A phenylalanine sits on a helix of wheat peroxisome biogenesis protein 22, in a site where hydrophobic side chains are flanked by acidic ones. This protein is our target, and the binder is a nanobody, numbered sequentially without antibody conventions. All structures and effects on binding here are computed, and none has been tested experimentally.

Target: MWEELFQVTCRLLGVILEETTPEELQNHVTVKPSVLEVLLEIAKICDVYLMEHVLDDESEEKVLSALSEAGLFTSGGLVREKVLFCSTEIGRTSFVRQLEPDWHIDSSPEIVHQLSVRLKRAVAW

Starting binder: QVQLVESGGGLVQPGGSLRLSCAASGIISRIYVMGWYRQAPGKQRELVARSFIGGTTKYADSVKGRFTISRDNDKSTVYLQMNSLKPEDTAVYYCNILYTTEKYGDLYDSWGQGTQVTVSS

The predicted pose of the binder on its target:
């Protein structure tokens, strides 16, 4: 019970969010409806961290607001502090390498391939 | 430049307790991970405990139930409470952090200089 949970890290752009570029996040953030229920169910039984490259503070705020409005923080499985932001794609891969999750979900096939050498599982979406 | 100040090591008898502290200072925007590693003579450095932002903790199997990691985010300090110490716990204990110097800057990791823990009569 108090053993370490199965840990999942997941990119936001193109996986959780409709948007695929950091520039789009400066203007609007849309949570994919098809993903919301799945993510909430996963967060009940896994330790989930979300992560993304953003260009400014306003993008971070927009992302957090959109996730909050979609209800991701209300069921107790996912907290705001487990949504990590960085200024570069290298920062995102550094999070994954340091967290050493059991699974990583990313939209970049190159990054998934690179990480699969070191992780138990990396899955391209 | 980040500076890690470790304290709390020393000599203790088997079954005793020690509490290690590591305070981080310098140009730090966010700290994502704080952790403890150890290295005994002739052995590779190994993870002891790790505390992630958001509250996730991880422990080596050999210390589960005996050691407890905690952090004080306001003081940028991580602690390791070590109970029921065994001679096998004798090692140099290192503090490690994963952090940024800017809100969304590159991630860096830094290591303390280590503190000796010796469990012997």
């Amino acid at each position: 019970m108090w053993e370490e949970l199965f840990q999942v890290t997941c990119r936001l752009l193109g996986v959780i969010l409709e948007e695929t570029t950091p520039e789009e996040l400066q203007n609007h953030v849309t949570v994919k409806p098809s993903v919301l229920e799945v993510l909430l169910e996963i967060a009940k039984i896994c330790d989930v961290y979300l992560m993304e490259h953003v260009l400014d503070d306003e993008s971070e705020e927009k992302v957090l607001s959109a996730l909050s409005e979609a209800g991701l923080f209300t069921s107790g499985g996912l907290v705001r502090e487990k949504v990590l932001f960085c200024s570069t794609e290298i920062g995102r891969t550094s999070f994954v390498r340091q967290l050493e999750p059991d699974w990583h979900i990313d939209s970049s096939p190159e990054i998934v391939h690179q990480l699969s050498v070191r992780l138990k599982r990396a899955v391209a979406w | 430049q980040v500076q890690l100040v470790e304290s709390g090591g020393g000599l203790v008898q088997p079954g005793g307790s020690l509490r290690l502290s590591c305070a981080a200072s310098g140009i730090i925007s966010r700290i994502y991970v704080m952790g403890w590693y150890r290295q005994a003579p002739g052995k590779q450095r190994e993870l002891v405990a790790r505390s992630f932002i958001g509250g996730t903790t991880k422990y080596a199997d050999s210390v589960k139930g005996r050691f407890t990691i905690s952090r004080d985010n306001d003081k940028s300090t991580v602690y390791l409470q070590m109970n029921s110490l065994k001679p096998e716990d004798t090692a140099v204990y290192y503090c490690n952090i994963l952090y940024t110097t800017e809100k969304y800057g590159d991630l860096y990791d830094s290591w303390g200089q280590g503190t000796q823990v010796t469990v012997s009569s």

At the start, the binder's CDR1 rests Y32 against target L84 and F95. CDR2 makes hydrogen bonds to target E4, Q7, D47 and Y49, while CDR3 reaches from the F95 helix to target D57 and E60.

Does the G54Y/Y59N/L98F variant still hold onto the target as well as before?

Prediction: No, it holds on less well. Binder Y54 gains packing against target E81 and K82, F98 adds target F95, and N59 keeps the backbone bond to target E4. Farther off, binder K103 loses its salt bridge to target D57, which may offset the added packing. We keep the starting design.

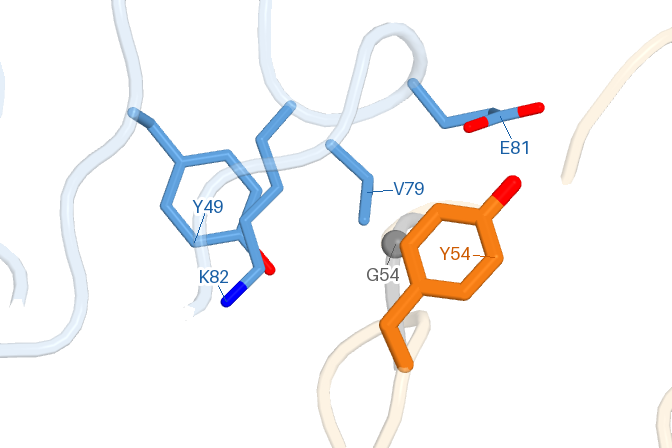
G54Y beside target Y49, E81 and K82, with the old residue gray, the new one orange and the target blue. Each close-up shows one of several predicted models, with close polar atoms joined by dashes; the text counts only contacts that most of the models share.

Would G54H/L107W be a gain or a loss for binding?

Prediction: A large loss, with no reliable placement on the target. Binder L107 lies against target S94 and F95, and G54 skims target E81 and K82. Either larger replacement could crowd its site, and neither is kept.

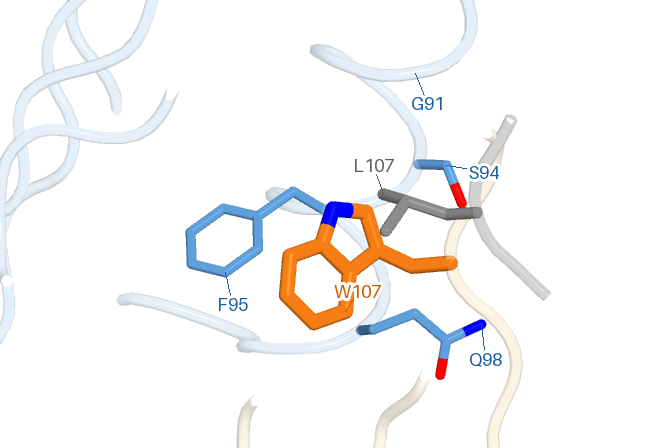
L107W near target G91, S94, F95 and Q98.

Is Y59H/G105Y/D109S worth making?

Prediction: Probably, yes; binding is expected to improve. Binder H59 keeps the backbone bond to target E4, adds a side-chain bond to it and meets target W2. Binder Y105 covers target V54 and F85, which glycine did not reach, while S109 only grazes target Q98. The whole binder shifts too, so no single substitution can take the credit. This becomes the best design so far.

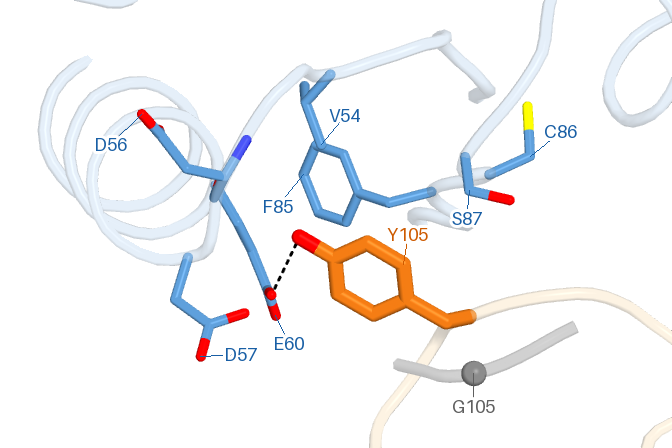
G105Y near target V54, F85 and S87, with the earlier binder superimposed on the variant's pose.

Does T56S/L107P impair binding?

Prediction: No, it improves binding. Binder S56 gives up threonine's packing but hydrogen-bonds to target Y49 as well as D47. Binder P107 lies along target G91, S94 and F95, where leucine touched F95 and Q98. Proline restricts the backbone and may steady CDR3, where D106 gains a bond to the backbone of target T88. Both substitutions join the best design so far.

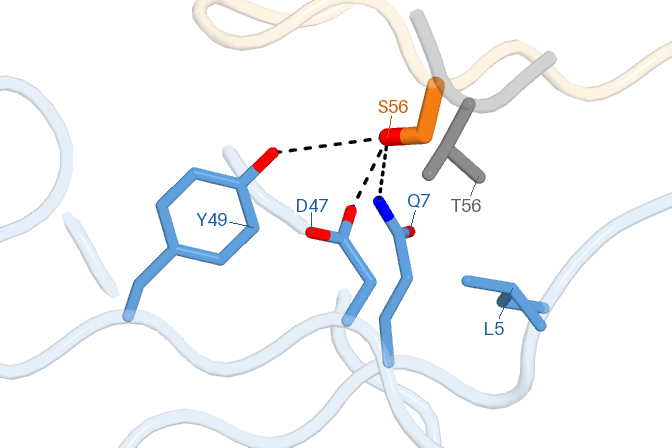
T56S near target Q7, D47 and Y49.

Is the binder worse after R50L/L98V/Y104F than the best design so far?

Prediction: Yes, it binds far worse. Binder L50 loses arginine's salt bridge to target E100 and its bonds to the backbone of target Q98 and L99. The shorter V98 no longer reaches target F95 and L99, and F104 lacks the hydroxyl that bonded to target D56 and D57. We discard all three.

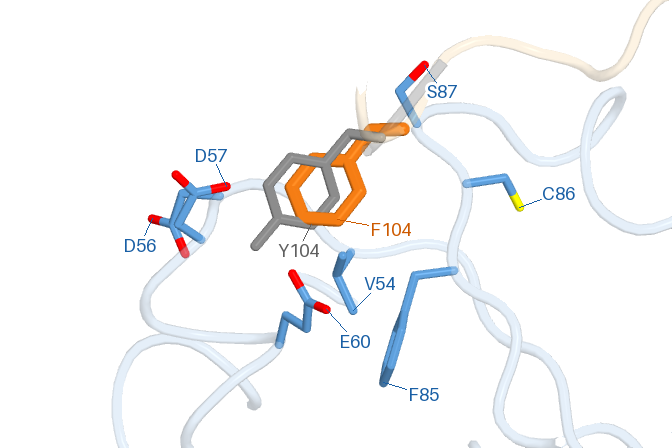
Y104F near target V54, D56, D57 and E60.

Is I53F/K58T a gain-of-affinity change?

Prediction: No, it sharply reduces affinity. Binder F53 keeps its backbone bond to target Y49 but loses isoleucine's packing there. Binder T58, short and neutral, cannot replace lysine's salt bridge to target D102. Binder D106 also loses bonds to target S87 and T88. The pair is dropped.

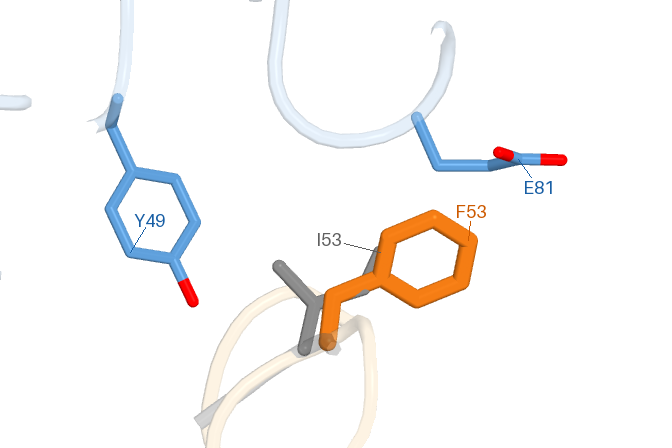
I53F beside target Y49 and E81.

Does the F52S/Y104Q/D106Q variant hold on as well as the best design so far?

Prediction: No, it holds on far less well, and no dependable complex emerges. This step replaces binder F52 against target L99, binder Y104 against target V54 and D57, and binder D106 at target T88. We cannot tell which matters most, and keep none.

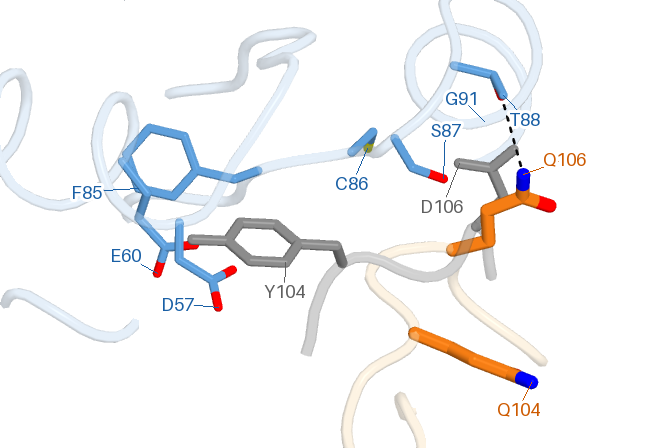
Y104Q/D106Q near target D57, E60, S87 and T88.

Would Y104F/P107N be a gain or a loss?

Prediction: A loss. Binder F104 retains only a backbone bond to target S87. Binder N107 still touches target F95 and bonds to target G91 and Q98, but gives up proline's broader fit along that helix. CDR2 also loses its hydrogen bonds to target Y49. We set the pair aside.

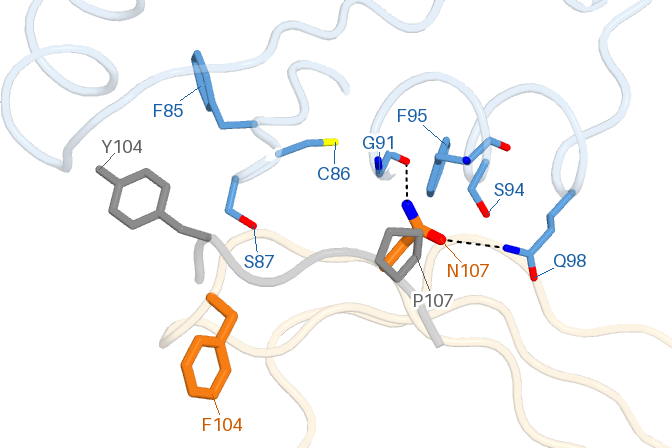
Y104F/P107N near target S87, G91, F95 and Q98.

What about Y104F/P107M: is it worth it?

Prediction: Probably not; binding is expected to fall steeply. Binder F104 loses tyrosine's hydrogen bonds, and M107 touches target F95 and Q98 but leaves G91 and S94. Only position 107 differs from the previous step, so alongside F104, methionine fares worse than asparagine. This pair is dropped too.

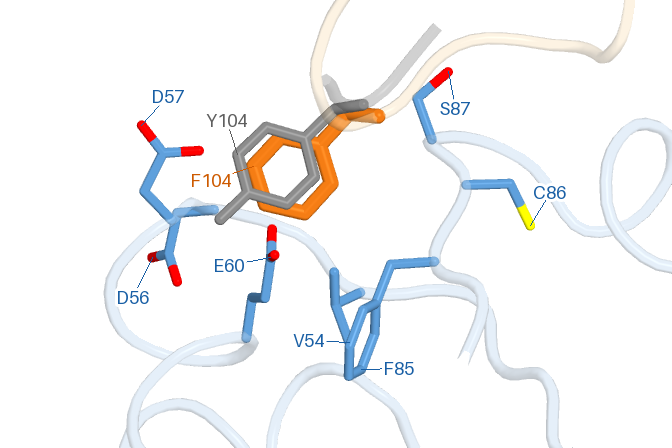
Y104F near target V54, D56, D57 and F85.

Does Y32I/F52V/D106N impair binding?

Prediction: Yes, binding is impaired. Binder I32 keeps target L84 but loses F95, and V52 meets target Y49 in place of Q7 and L99. Binder N106 still bonds to target S87 and T88, so the missing aromatic rings seem the likelier cause. Nothing carries forward.

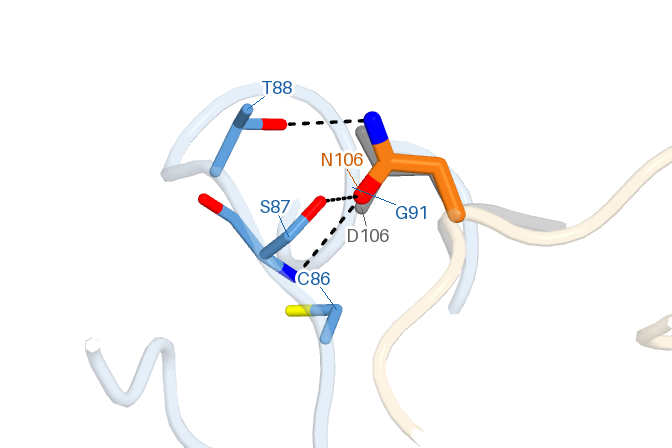
D106N beside target S87, T88 and G91.

Is the binder worse after S56R/T57V/Y104T?

Prediction: Yes, it binds worse. Binder R56 trades serine's hydrogen bonds for a salt bridge to target D47, V57 meets target W2, and T104 bonds to target D57 and E60 with less packing than tyrosine. Binder K58, however, loses target Q7 and D102. A new charge pair need not bring a net gain, and the variant is dropped.

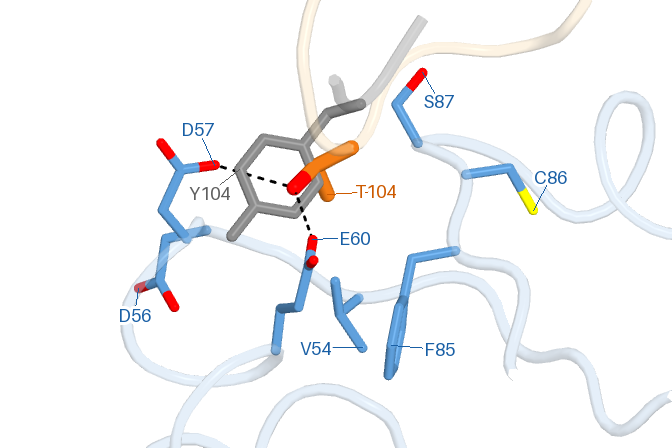
Y104T near target V54, D57, E60 and S87.

Is K58H/Y104G a gain-of-affinity change?

Prediction: No, affinity is about unchanged. Binder H58 loses the salt bridge to target D102, and G104 keeps only the bond between its backbone and that of target S87. Binder K103 gains a salt bridge to target E61, which may compensate, but the contacts do not fully explain this tolerance. Evidently neither binder K58 nor Y104 is indispensable. The best design so far stands.

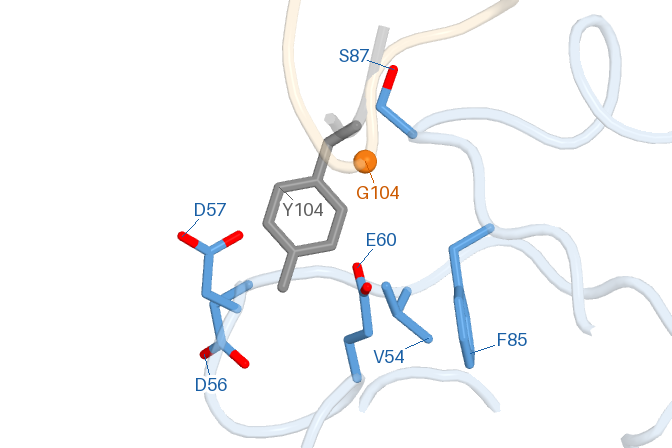
Y104G near target V54, D57, E60 and S87.

Does the G54R/K58Y variant still hold on as well?

Prediction: No, it holds on far less well, and its position on the target is uncertain. Tyrosine cannot make lysine's salt bridge to target D102, though we have just seen that loss tolerated. Arginine may be too bulky where binder G54 skims target E81 and K82. Neither is kept.

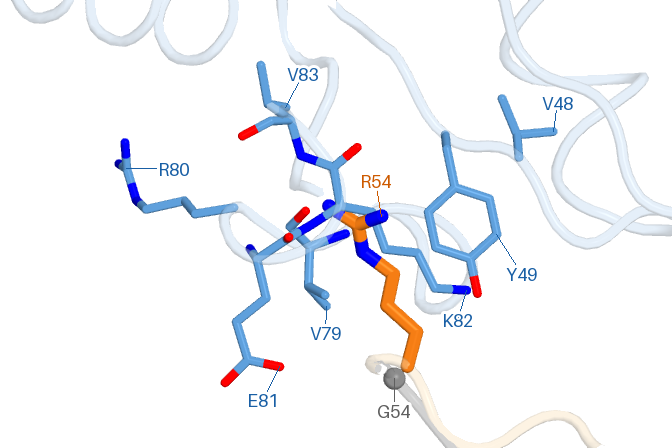
G54R near target Y49, E81 and K82, with the variant superimposed on the earlier pose.

Would Y32E/F52L be a gain or a loss?

Prediction: A large loss. Binder E32 leaves target L84 and puts a charge against target F95, probably a poor match for that nonpolar ring. Binder L52 keeps target L99 while exchanging Q7 for Y49, and binder L98 loses target L99. We reject the pair.

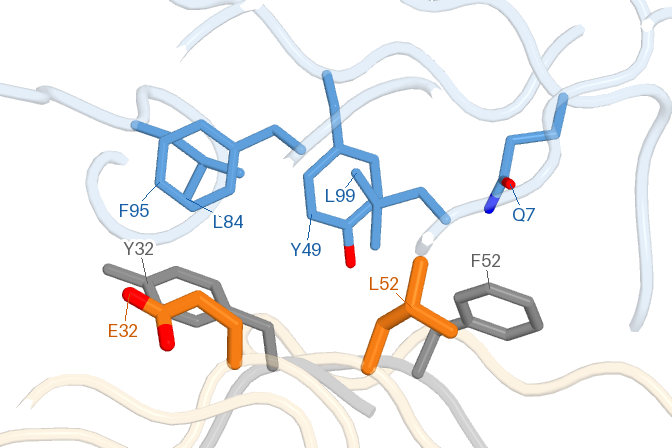
Y32E/F52L near target Y49, L84, F95 and L99.

Is I53M/L98F worth making?

Prediction: Probably not; a large drop in binding is expected. Binder F98 touches target F95, Q98 and L99, just as leucine does. Binder M53 preserves the packing at its position, but both it and binder S56 lose their hydrogen bonds to target Y49, which may account for some of the drop. Neither substitution stays.

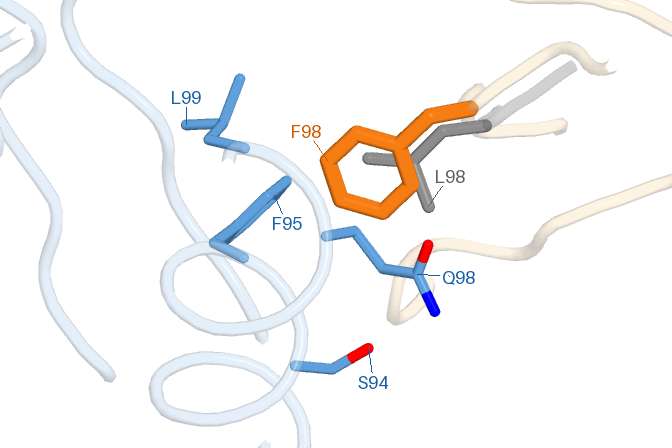
L98F beside target F95, Q98 and L99.

Does F52S/H59Y/Y104Q impair binding?

Prediction: Yes, binding is impaired. Binder S52 hardly reaches target L99, and Y59 loses histidine's side-chain bond to target E4. Binder Q104 maintains bonds to target D56, D57 and S87, which suggests that the trouble lies in CDR2. The variant is set aside.

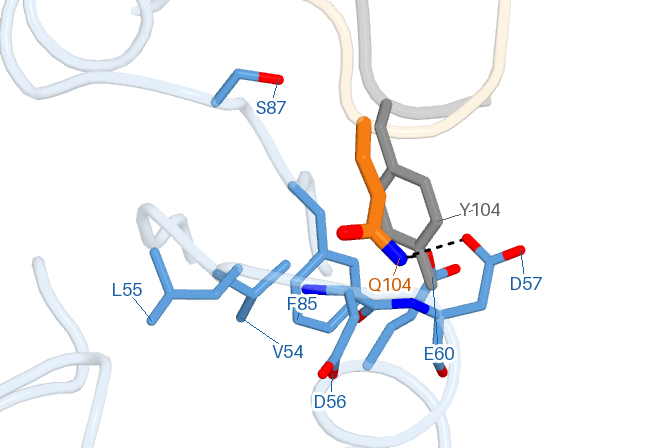
Y104Q near target D56, D57, E60 and S87.

Is the binder worse after F52L/K58A/K103R?

Prediction: Yes, it binds worse. Binder R103 forms salt bridges to target E60 and E61, where lysine reached only E60. But binder A58 loses target D102, and both it and L52 stop packing against target Q7. The extra charge pairing apparently falls short, and we keep none of these.

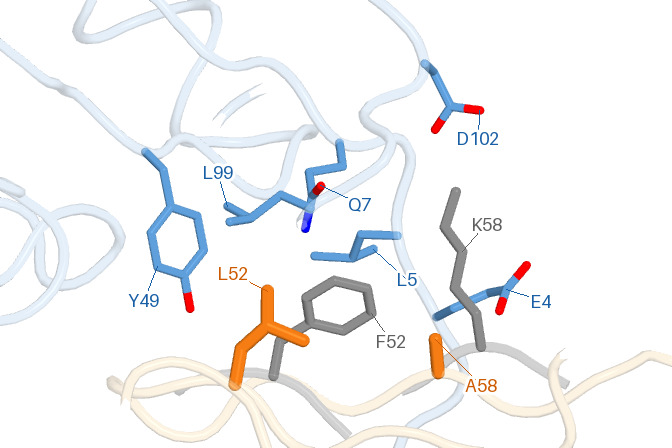
F52L/K58A near target Q7, Y49, L99 and D102.

Is F52D/Y105F a gain-of-affinity change?

Prediction: No, it greatly reduces affinity. Binder D52 bonds to target Y49 and K82, but abandons target L99 and sits near the like charge of target D47. Binder position 105 now only brushes target S87 with either ring, so the aspartate is the likelier cause. The pair is discarded.

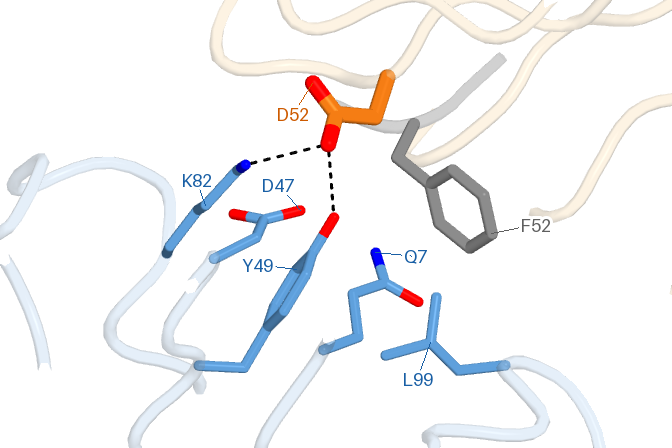
F52D near target D47, Y49, K82 and L99.

The best design overall carries T56S/Y59H/G105Y/L107P/D109S. It is predicted to bind far better than the start, with moderate confidence in the modelled interface.

Final binder: QVQLVESGGGLVQPGGSLRLSCAASGIISRIYVMGWYRQAPGKQRELVARSFIGGSTKHADSVKGRFTISRDNDKSTVYLQMNSLKPEDTAVYYCNILYTTEKYYDPYSSWGQGTQVTVSS

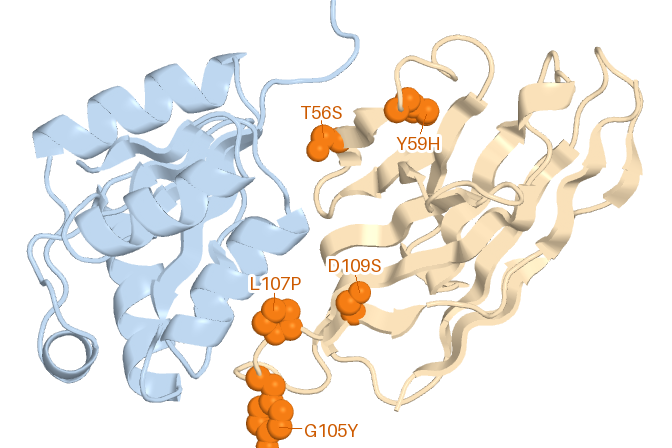
The final complex, with the target pale blue, the binder pale orange and side chains that differ from the start as orange spheres.

So what does this target want? The predictions favor hydrophobic cover for target L84, F95 and L99, supplied by aromatic rings at binder positions 32 and 52, leucine at 98 and a compact proline at 107. Around that patch they favor well-placed polar partners: binder R50 for target E100, S56 for target D47 and Y49, H59 for target E4, and D106 for target S87 and T88. The backbones of binder I53 and Y104 add bonds to target Y49 and S87, respectively, although the side chains at binder 58 and 104 can change together at little predicted cost.

The predictions disfavor bulk in place of binder G54, larger residues at 53, acids at 32 or 52, and new salt bridges that come at the expense of existing contacts. Because the substitutions come in groups, each of these preferences remains an inference.